Client: The target is a DUF1320 domain-containing protein from Rhodobacterales.

Target sequence: MDYTSQQELETRYGRRLLVDLTDRSDEPTGVIDAAIVSAAITSAQALVDGFLANHYALPLAEVPDLVAKVTRALVIYELHIYDAPEKIAAEEKKARETLKGIGEGKIRLPIAGVEPAEKPENDVRFTKRERPMSADSMKSYI

Starting nanobody, numbered sequentially: QVQLVETGGGLVQPGGSLRLSCTASGFTISIPLMTWYRQAPGKQRELVAVIGASGGATNYTDSVRGRFTISRDNTKNMVYLQMNSLKPEDTAVYYCNVPAARSWGQGTQVTVSS

Here is the predicted structure of the unmutated complex.
């Protein structure tokens, strides 16, 4: 499941920035390199899933705006190889703090009633189990 | 510009262990996120593991979960993939990648056979 897209990144950050960040190899084309953007989205989403899986069944039934926002902040920051603008670096830091809060259960997503199935209460100590959902999703391993 | 160097591959028997290392250079900032991929012969490259800049956040594809551990050493700017309980189906060329990289490095070959 995709939490964001190249079009959403273009809308948020501008096409020119994405060209500047992705078309800087030895063979510039003057356009956004969609393969680099796709790779950045894929890896950022895999990381975000590691935090979500602590409390939410994956894939999500819907993508909350907060999840899309933090994913975009990770993607655009990850595309930089030199100093990122202060605003972009600050947004990535906030995104990391938000993801930590989600993974610790301190921030709850506005998704109706969806939390990971979990069970341990019976005996035990329990906090939760991090039993991931289906085998085909990328799940965190603590 | 961005250069990735993978090391640590080799031939190992089933059940064995290897530790892969990755260095990415060409950044003037800390590497924010690093991902291991692998490509077996005749297959598409697949994501194996990902680690965030702080080192505390990780994720894995299901086929390696519980057997592989991604980690980083910020004092050395290194990212590692500890591979335990290796199986023949783990045989592949392993690549590290950062989102800003335009091309893949040469990778490091892991072969698991008796």
């Amino acid at each position: 499941m995709d939490y964001t897209s190249q079009q959403e990144l273009e809308t948020r950050y501008g096409r020119r920035l994405l060209v500047d960040l992705t078309d800087r190899s030895d063979e510039p084309t003057g356009v956004i390199d969609a393969a680099i953007v796709s790779a950045a989205i894929t890896s950022a989403q895999a990381l975000v899933d590691g935090f979500l899986a602590n409390h939410y069944a994956l894939p999500l039934a819907e993508v909350p705006d907060l999840v899309a926002k933090v994913t975009r902040a990770l993607v655009i920051y990850e595309l930089h190889i030199y100093d990122a603008p202060e605003k972009i670096a600050a947004e990535e830091k906030k995104a990391r703090e938000t993801l930590k809060g989600i993974g610790e259960g301190k921030i709850r997503l506005p998704i109706a009633g969806v939390e990971p199935a979990e069970k341990p209460e019976n005996d035990v100590r329990f906090t939760k189990r991090e039993r991931p959902m289906s085998a085909d999703s990328m799940k965190s391993y603590i | 510009q961005v250069q990735l160097v993978e090391t640590g591959g080799g031939l190992v028997q089933p059940g064995g262990s290897l530790r892969l290392s990755c260095t990415a250079s060409g950044f003037t900032i800390s590497i924010p996120l690093m991902t291991w991929y692998r490509q077996a012969p005749g297959k598409q490259r697949e994501l194996v593991a990902v680690i965030g800049a702080s080192g505390g956040a990780t994720n894995y594809t299901d086929s390696v979960r519980g057997r592989f551990t991604i980690s980083r050493d910020n004092t050395k700017n290194m990212v590692y993939l500890q591979m335990n309980s290796l199986k023949p189906e783990d045989t592949a060329v392993y690549y590290c990648n950062v989102p800003a990289a335009r091309s893949w490095g040469q990778g490091t070959q892991v072969t698991v056979s008796s």

Consultant: All structures and effects on binding here are computed, not measured.

Client: How does the nanobody fare with F27L+G52V?

Consultant: It ranks far lower. F27 in CDR1 rests against target I81, and G52 in CDR2 grazes target L47. The candidate has no reliable pose, so either lost aromatic contact or added bulk could be responsible.

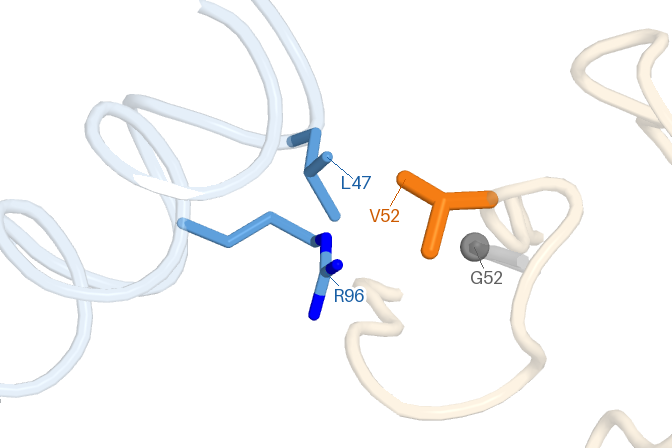
G52V near target L47 and R96, with the old side chain gray, the new one orange and target residues blue. Each close-up shows one of several predicted models, with close polar atoms joined by dashes; the text goes by what most predictions agree on, which may be fewer bonds.

Client: What about G56S+R102N?

Consultant: This ranks far higher and becomes the baseline. In CDR3, R102 forms a salt bridge with target D33 and touches S25 and I36; the shorter, neutral asparagine keeps only I36. Position 56 in CDR2 has no consistent contact either way. The pose shifts, bringing binder P99 against target A39 and S43, while binder F27 and T28 lose their contacts with I81. Neither edit can take the credit alone.

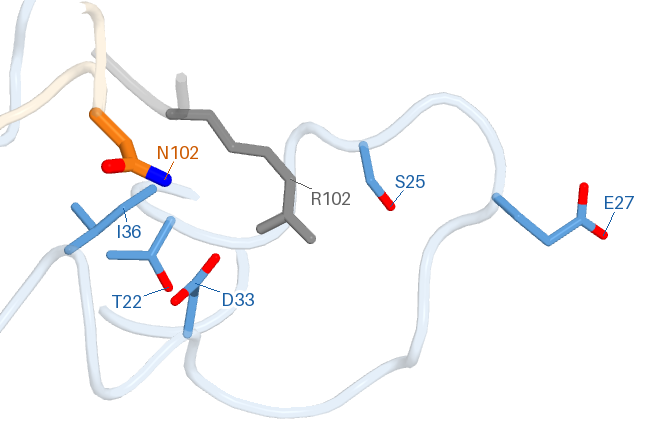
R102N with target T22, S25, E27, D33 and I36.

Client: And A100P on that baseline?

Consultant: It is predicted to weaken binding greatly. A100 in CDR3 lies against target E78 and L79, and its backbone hydrogen-bonds to R24. Proline restricts the backbone and may distort that fit, though no dependable pose emerges.

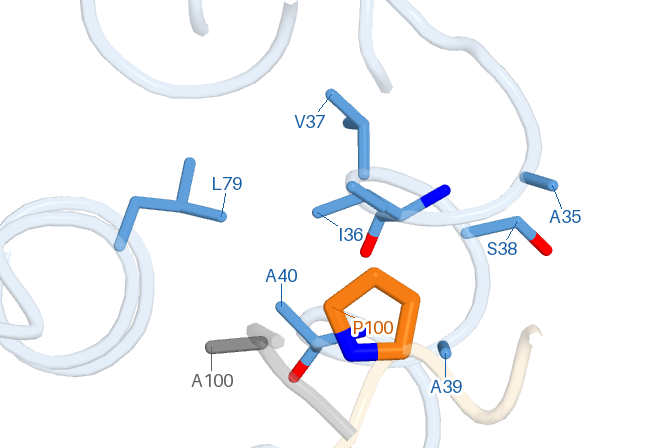
A100P laid onto the earlier pose, near target I36, A39, A40 and L79.

Client: What does A57G do?

Consultant: The candidate ranks far worse. A57 in CDR2 sets its methyl group against the target's hydrophobic L47 and F51. With glycine, the nanobody docks differently and this position only brushes A39, T42 and S43. The methyl probably helps hold this baseline in place.

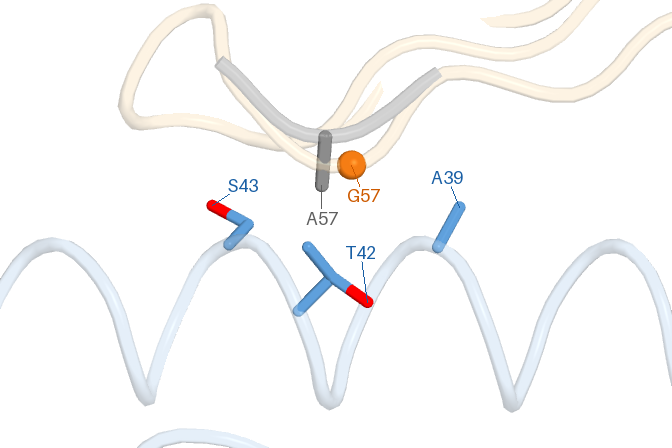
A57G near target A39, T42 and S43, with the old binder laid onto the new pose.

Client: How about A101N+N102R?

Consultant: That pair ranks far lower. R102 regains the salt bridge to target D33 and still touches I36. However, polar N101 nearly loses the alanine's contact with target I81, and binder A100 trades E78 for I81. The salt bridge evidently isn't enough to carry this CDR3.

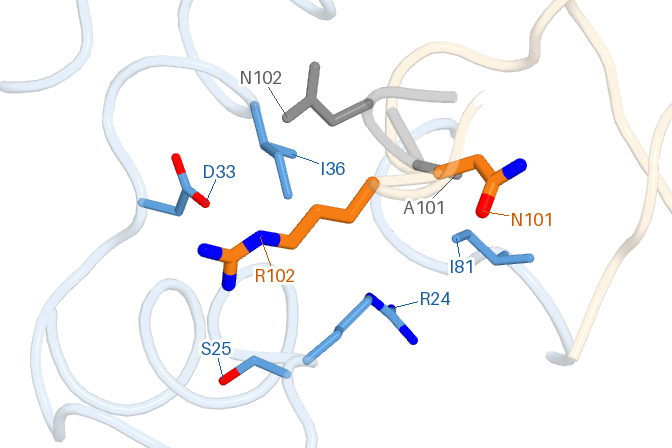
A101N+N102R with target R24, S25, D33, I36 and I81.

Client: What happens with S30D+A101S?

Consultant: Predicted binding is much weaker. S30 in CDR1 skims target I81, while A101 sits against it. A new charge and a hydroxyl may suit that hydrophobic side chain poorly, but the pose is too uncertain to tell.

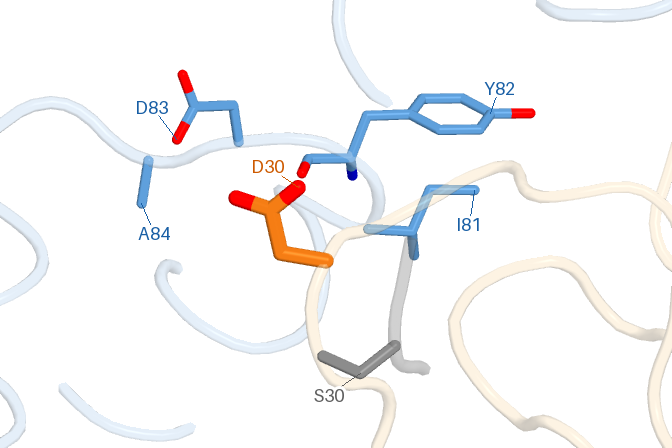
S30D laid onto the earlier pose, beside target I81, Y82, D83 and A84.

Client: And P32L+A100V?

Consultant: It ranks far worse, with no trustworthy pose. P32 in CDR1 makes only glancing contact with target E78, and A100 nestles against E78 and L79. Both replacements add bulk, and either could disturb the fit.

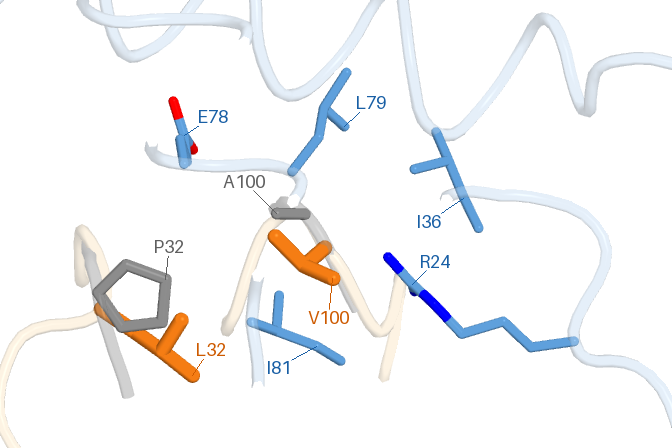
P32L+A100V laid onto the earlier pose, with target R24, I36, E78, L79 and I81.

Client: What about A100V alone?

Consultant: By itself it ranks far lower too, again without a clear pose. Valine branches close to the backbone, so I infer that it crowds the spot where alanine meets target E78, L79 and R24.

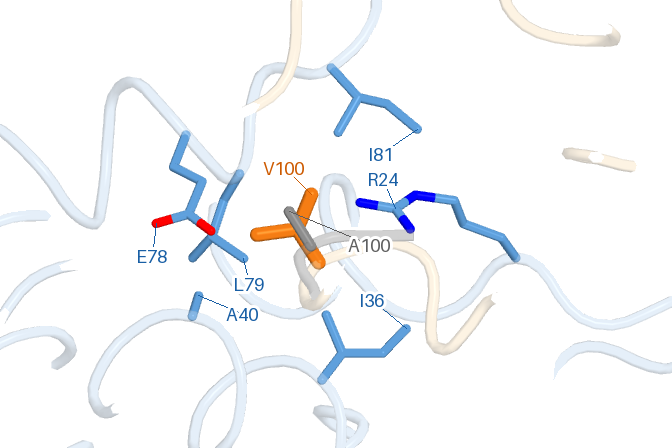
A100V laid onto the earlier pose, among target R24, I36, A40, E78, L79 and I81.

Client: How does T35D+A101V do?

Consultant: The pair is predicted to weaken binding sharply. In CDR1, D35 turns threonine's faint contact with target S43 into a hydrogen bond. V101, though, leaves target I81 and only grazes R24. That loss, or the cost of placing a charge in the interface, may outweigh the new bond.

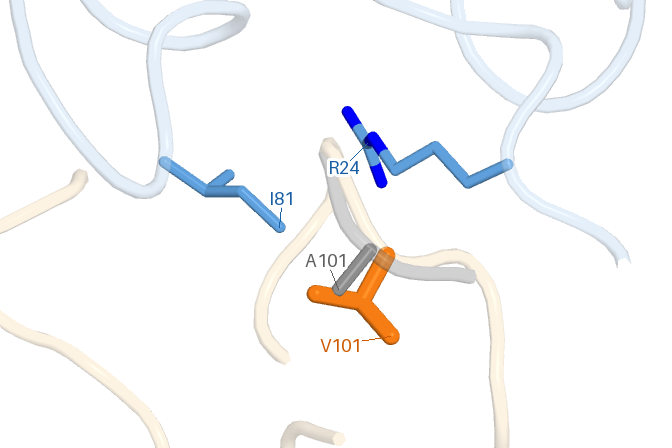
A101V with target R24 and I81.

Client: And P32I?

Consultant: Far worse is how it ranks, and its placement is uncertain. The proline hardly reaches target E78, so contacts explain little. Its rigid ring may instead shape CDR1.

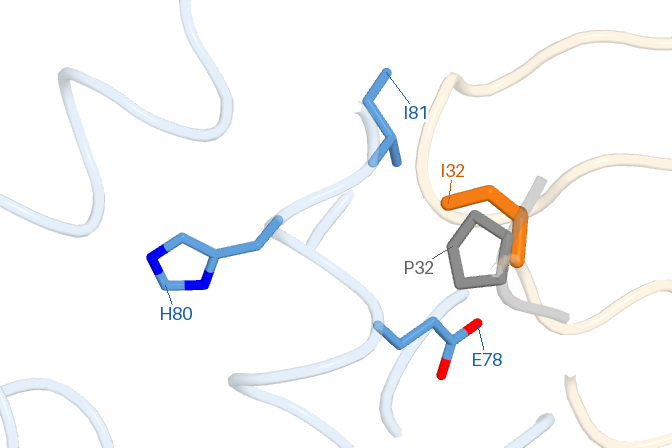
P32I laid onto the earlier pose, near target E78, H80 and I81.

Client: What comes of V50T+G52L?

Consultant: This candidate ranks far lower and has no settled pose. V50 in CDR2 covers target A46 and L47. Threonine brings a hydroxyl to that nonpolar patch, while leucine at 52 adds bulk beside the same L47. Either could be costly.

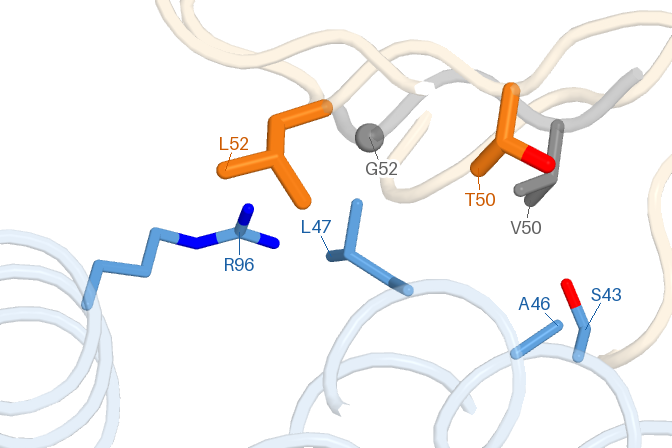
V50T+G52L with target S43, A46, L47 and R96.

Client: What about I31M?

Consultant: It ranks higher, making it the new baseline. Neither side chain at this CDR1 position touches the target consistently, so contacts don't explain the gain. An effect on the loop's shape is possible.

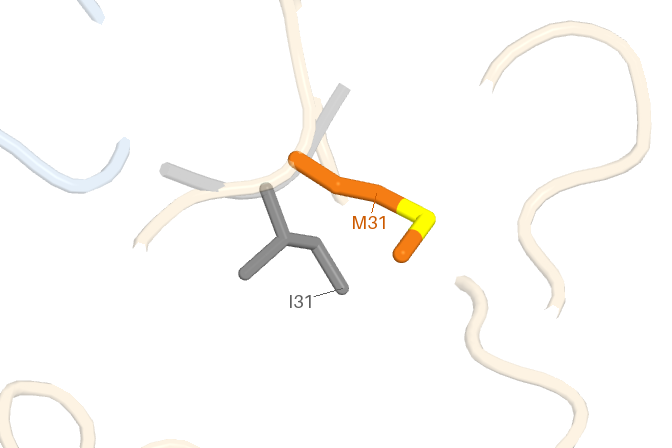
I31M with the old binder laid onto the new pose and no target residue close enough to draw.

Client: How does A100I fare from there?

Consultant: It ranks far worse and cannot be placed reliably. Isoleucine, like valine and proline, is larger than alanine, which supports the inference that there is little room beside target E78 and L79.

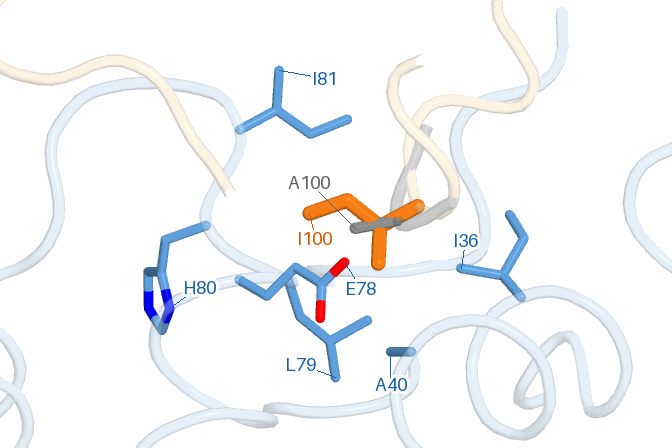
A100I among target I36, A40, E78, L79, H80 and I81.

Client: And P99N?

Consultant: It is predicted to weaken binding. P99 in CDR3 lies on target A39 and S43. N99 instead hydrogen-bonds to the backbone of E78 and H80, bonds to R24 through its own backbone, and touches I81. As the pose shifts, binder A100 moves from E78 and L79 to A39 and A40, and binder A101 loses I81. Those losses may offset the new bonds.

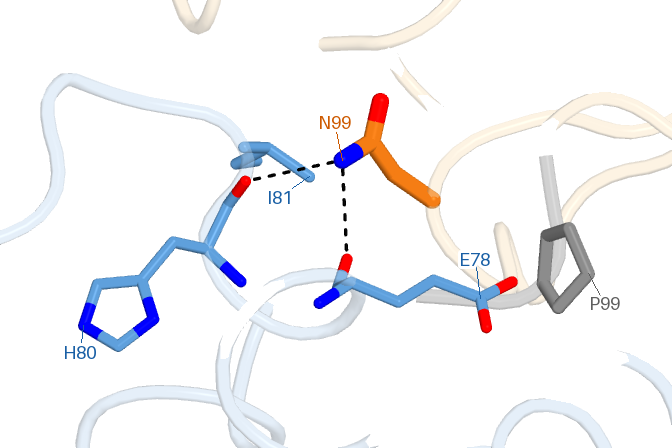
P99N near target E78, H80 and I81, with the old binder laid onto the new pose.

Client: What does T28M+G52H do?

Consultant: The candidate ranks far lower. T28 in CDR1 hydrogen-bonds to the backbone of target Y82, whereas methionine has no hydroxyl and just brushes I81. H52 reaches target L47 and R96 and hydrogen-bonds to E92, but the pose shifts and binder A57 loses that L47. Either edit could be responsible.

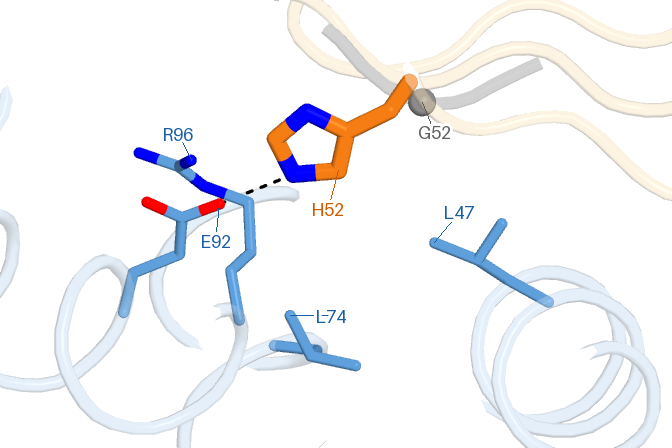
G52H with target L47, L74, E92 and R96.

Client: What about A57G+P99N together?

Consultant: Together they rank better and become the baseline, although each ranked lower alone. G57 keeps only faint contact with target L47 and F51, while N99 again engages R24, E78, H80 and I81. The pose shifts, and binder A100 gives up R24, E78 and L79. In return, binder T28 meets Y82, S30's backbone hydrogen-bonds to Y77, and A53 reaches R96. Removing the methyl at 57 may let the nanobody settle into a position that suits N99.

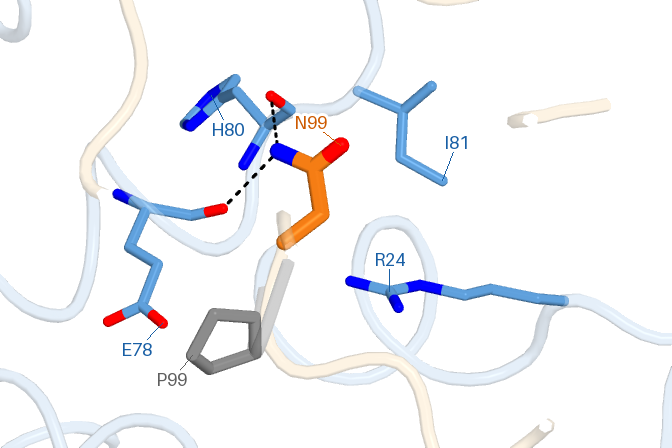
P99N with target R24, E78, H80 and I81, and the old binder laid onto the new pose.

Client: And T58N+A100G?

Consultant: That ranks lower. Position 58 in CDR2 skims target L47 and G50 with either side chain. A100 now rests on target I36, A39 and A40; glycine loses these and makes a backbone hydrogen bond to R24. The pose shifts, and binder N99 trades its bonds to R24, E78 and H80 for S43. The missing methyl is a plausible cause, though it isn't isolated.

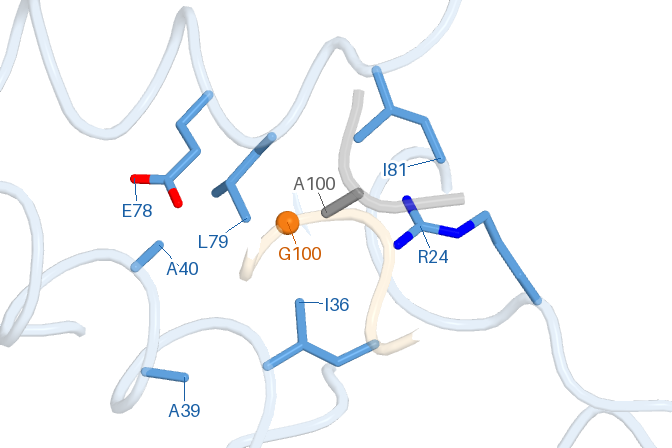
A100G with target R24, I36, A39, A40, E78, L79 and I81.

Client: How does N102R do alone?

Consultant: It is predicted to weaken binding greatly. In this baseline, N102 hydrogen-bonds to target D33 and lies against I36. With arginine the pose is different, and the residue merely grazes D20. The compact amide appears to fit this arrangement better than a long, charged side chain.

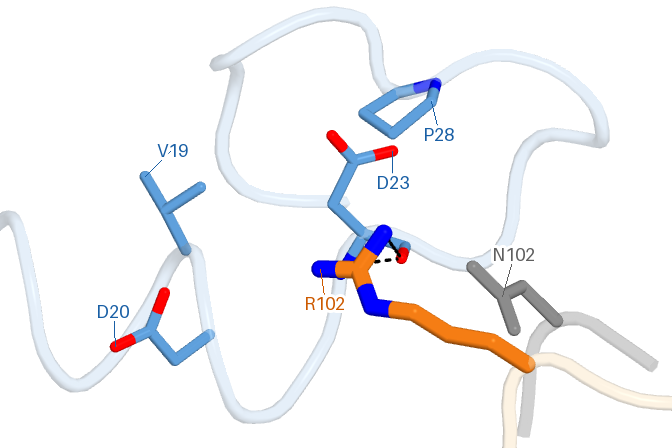
N102R near target V19, D20, D23 and P28, with the old binder laid onto the new pose.

Client: Which design is best overall?

Consultant: The one carrying I31M+G56S+A57G+P99N+R102N. It ranks far higher than the start, and its interface is predicted with confidence.

Final sequence: QVQLVETGGGLVQPGGSLRLSCTASGFTISMPLMTWYRQAPGKQRELVAVIGASGSGTNYTDSVRGRFTISRDNTKNMVYLQMNSLKPEDTAVYYCNVNAANSWGQGTQVTVSS

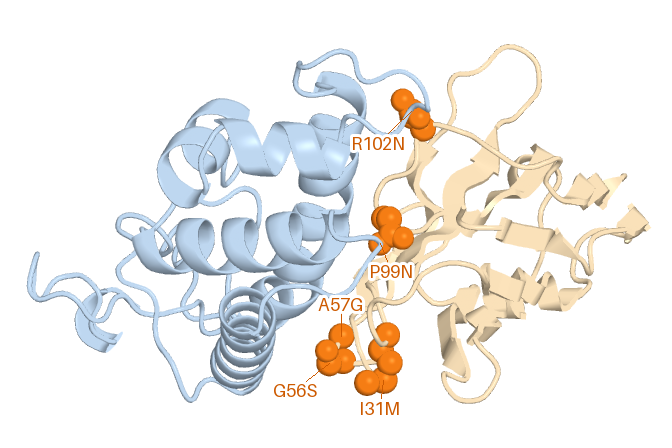
The whole final complex, with the target pale blue, the binder pale orange and side chains that differ from the start as orange spheres.

Client: So what does this target want from a binder?

Consultant: The predictions favor hydrogen bonds along the target's Y77 to D83 stretch, and compact side chains against its helices. In CDR1, T28 and I29 pair backbone to backbone with target I81, and S30 bonds to Y77. In CDR3, they favor asparagine at 99 for the E78 and H80 backbone, provided glycine accompanies it at 57. They also favor alanine at 100 against I36, A39 and A40, and asparagine at 102 beside D33.

Binder L33 and V50 supply nonpolar cover for target L47, N59 bonds to the backbone of A46, and A53 and S56 meet R96. Methionine at 31 is favored despite having no steady contact.

The predictions argue against larger residues at 100, arginine at 102 and isoleucine in place of P32. Replacing G52 or A101 also looks unfavorable, though those edits only appear alongside others. An added hydrogen bond or salt bridge is no guarantee of a higher rank, so each edit needs judging in the pose it produces.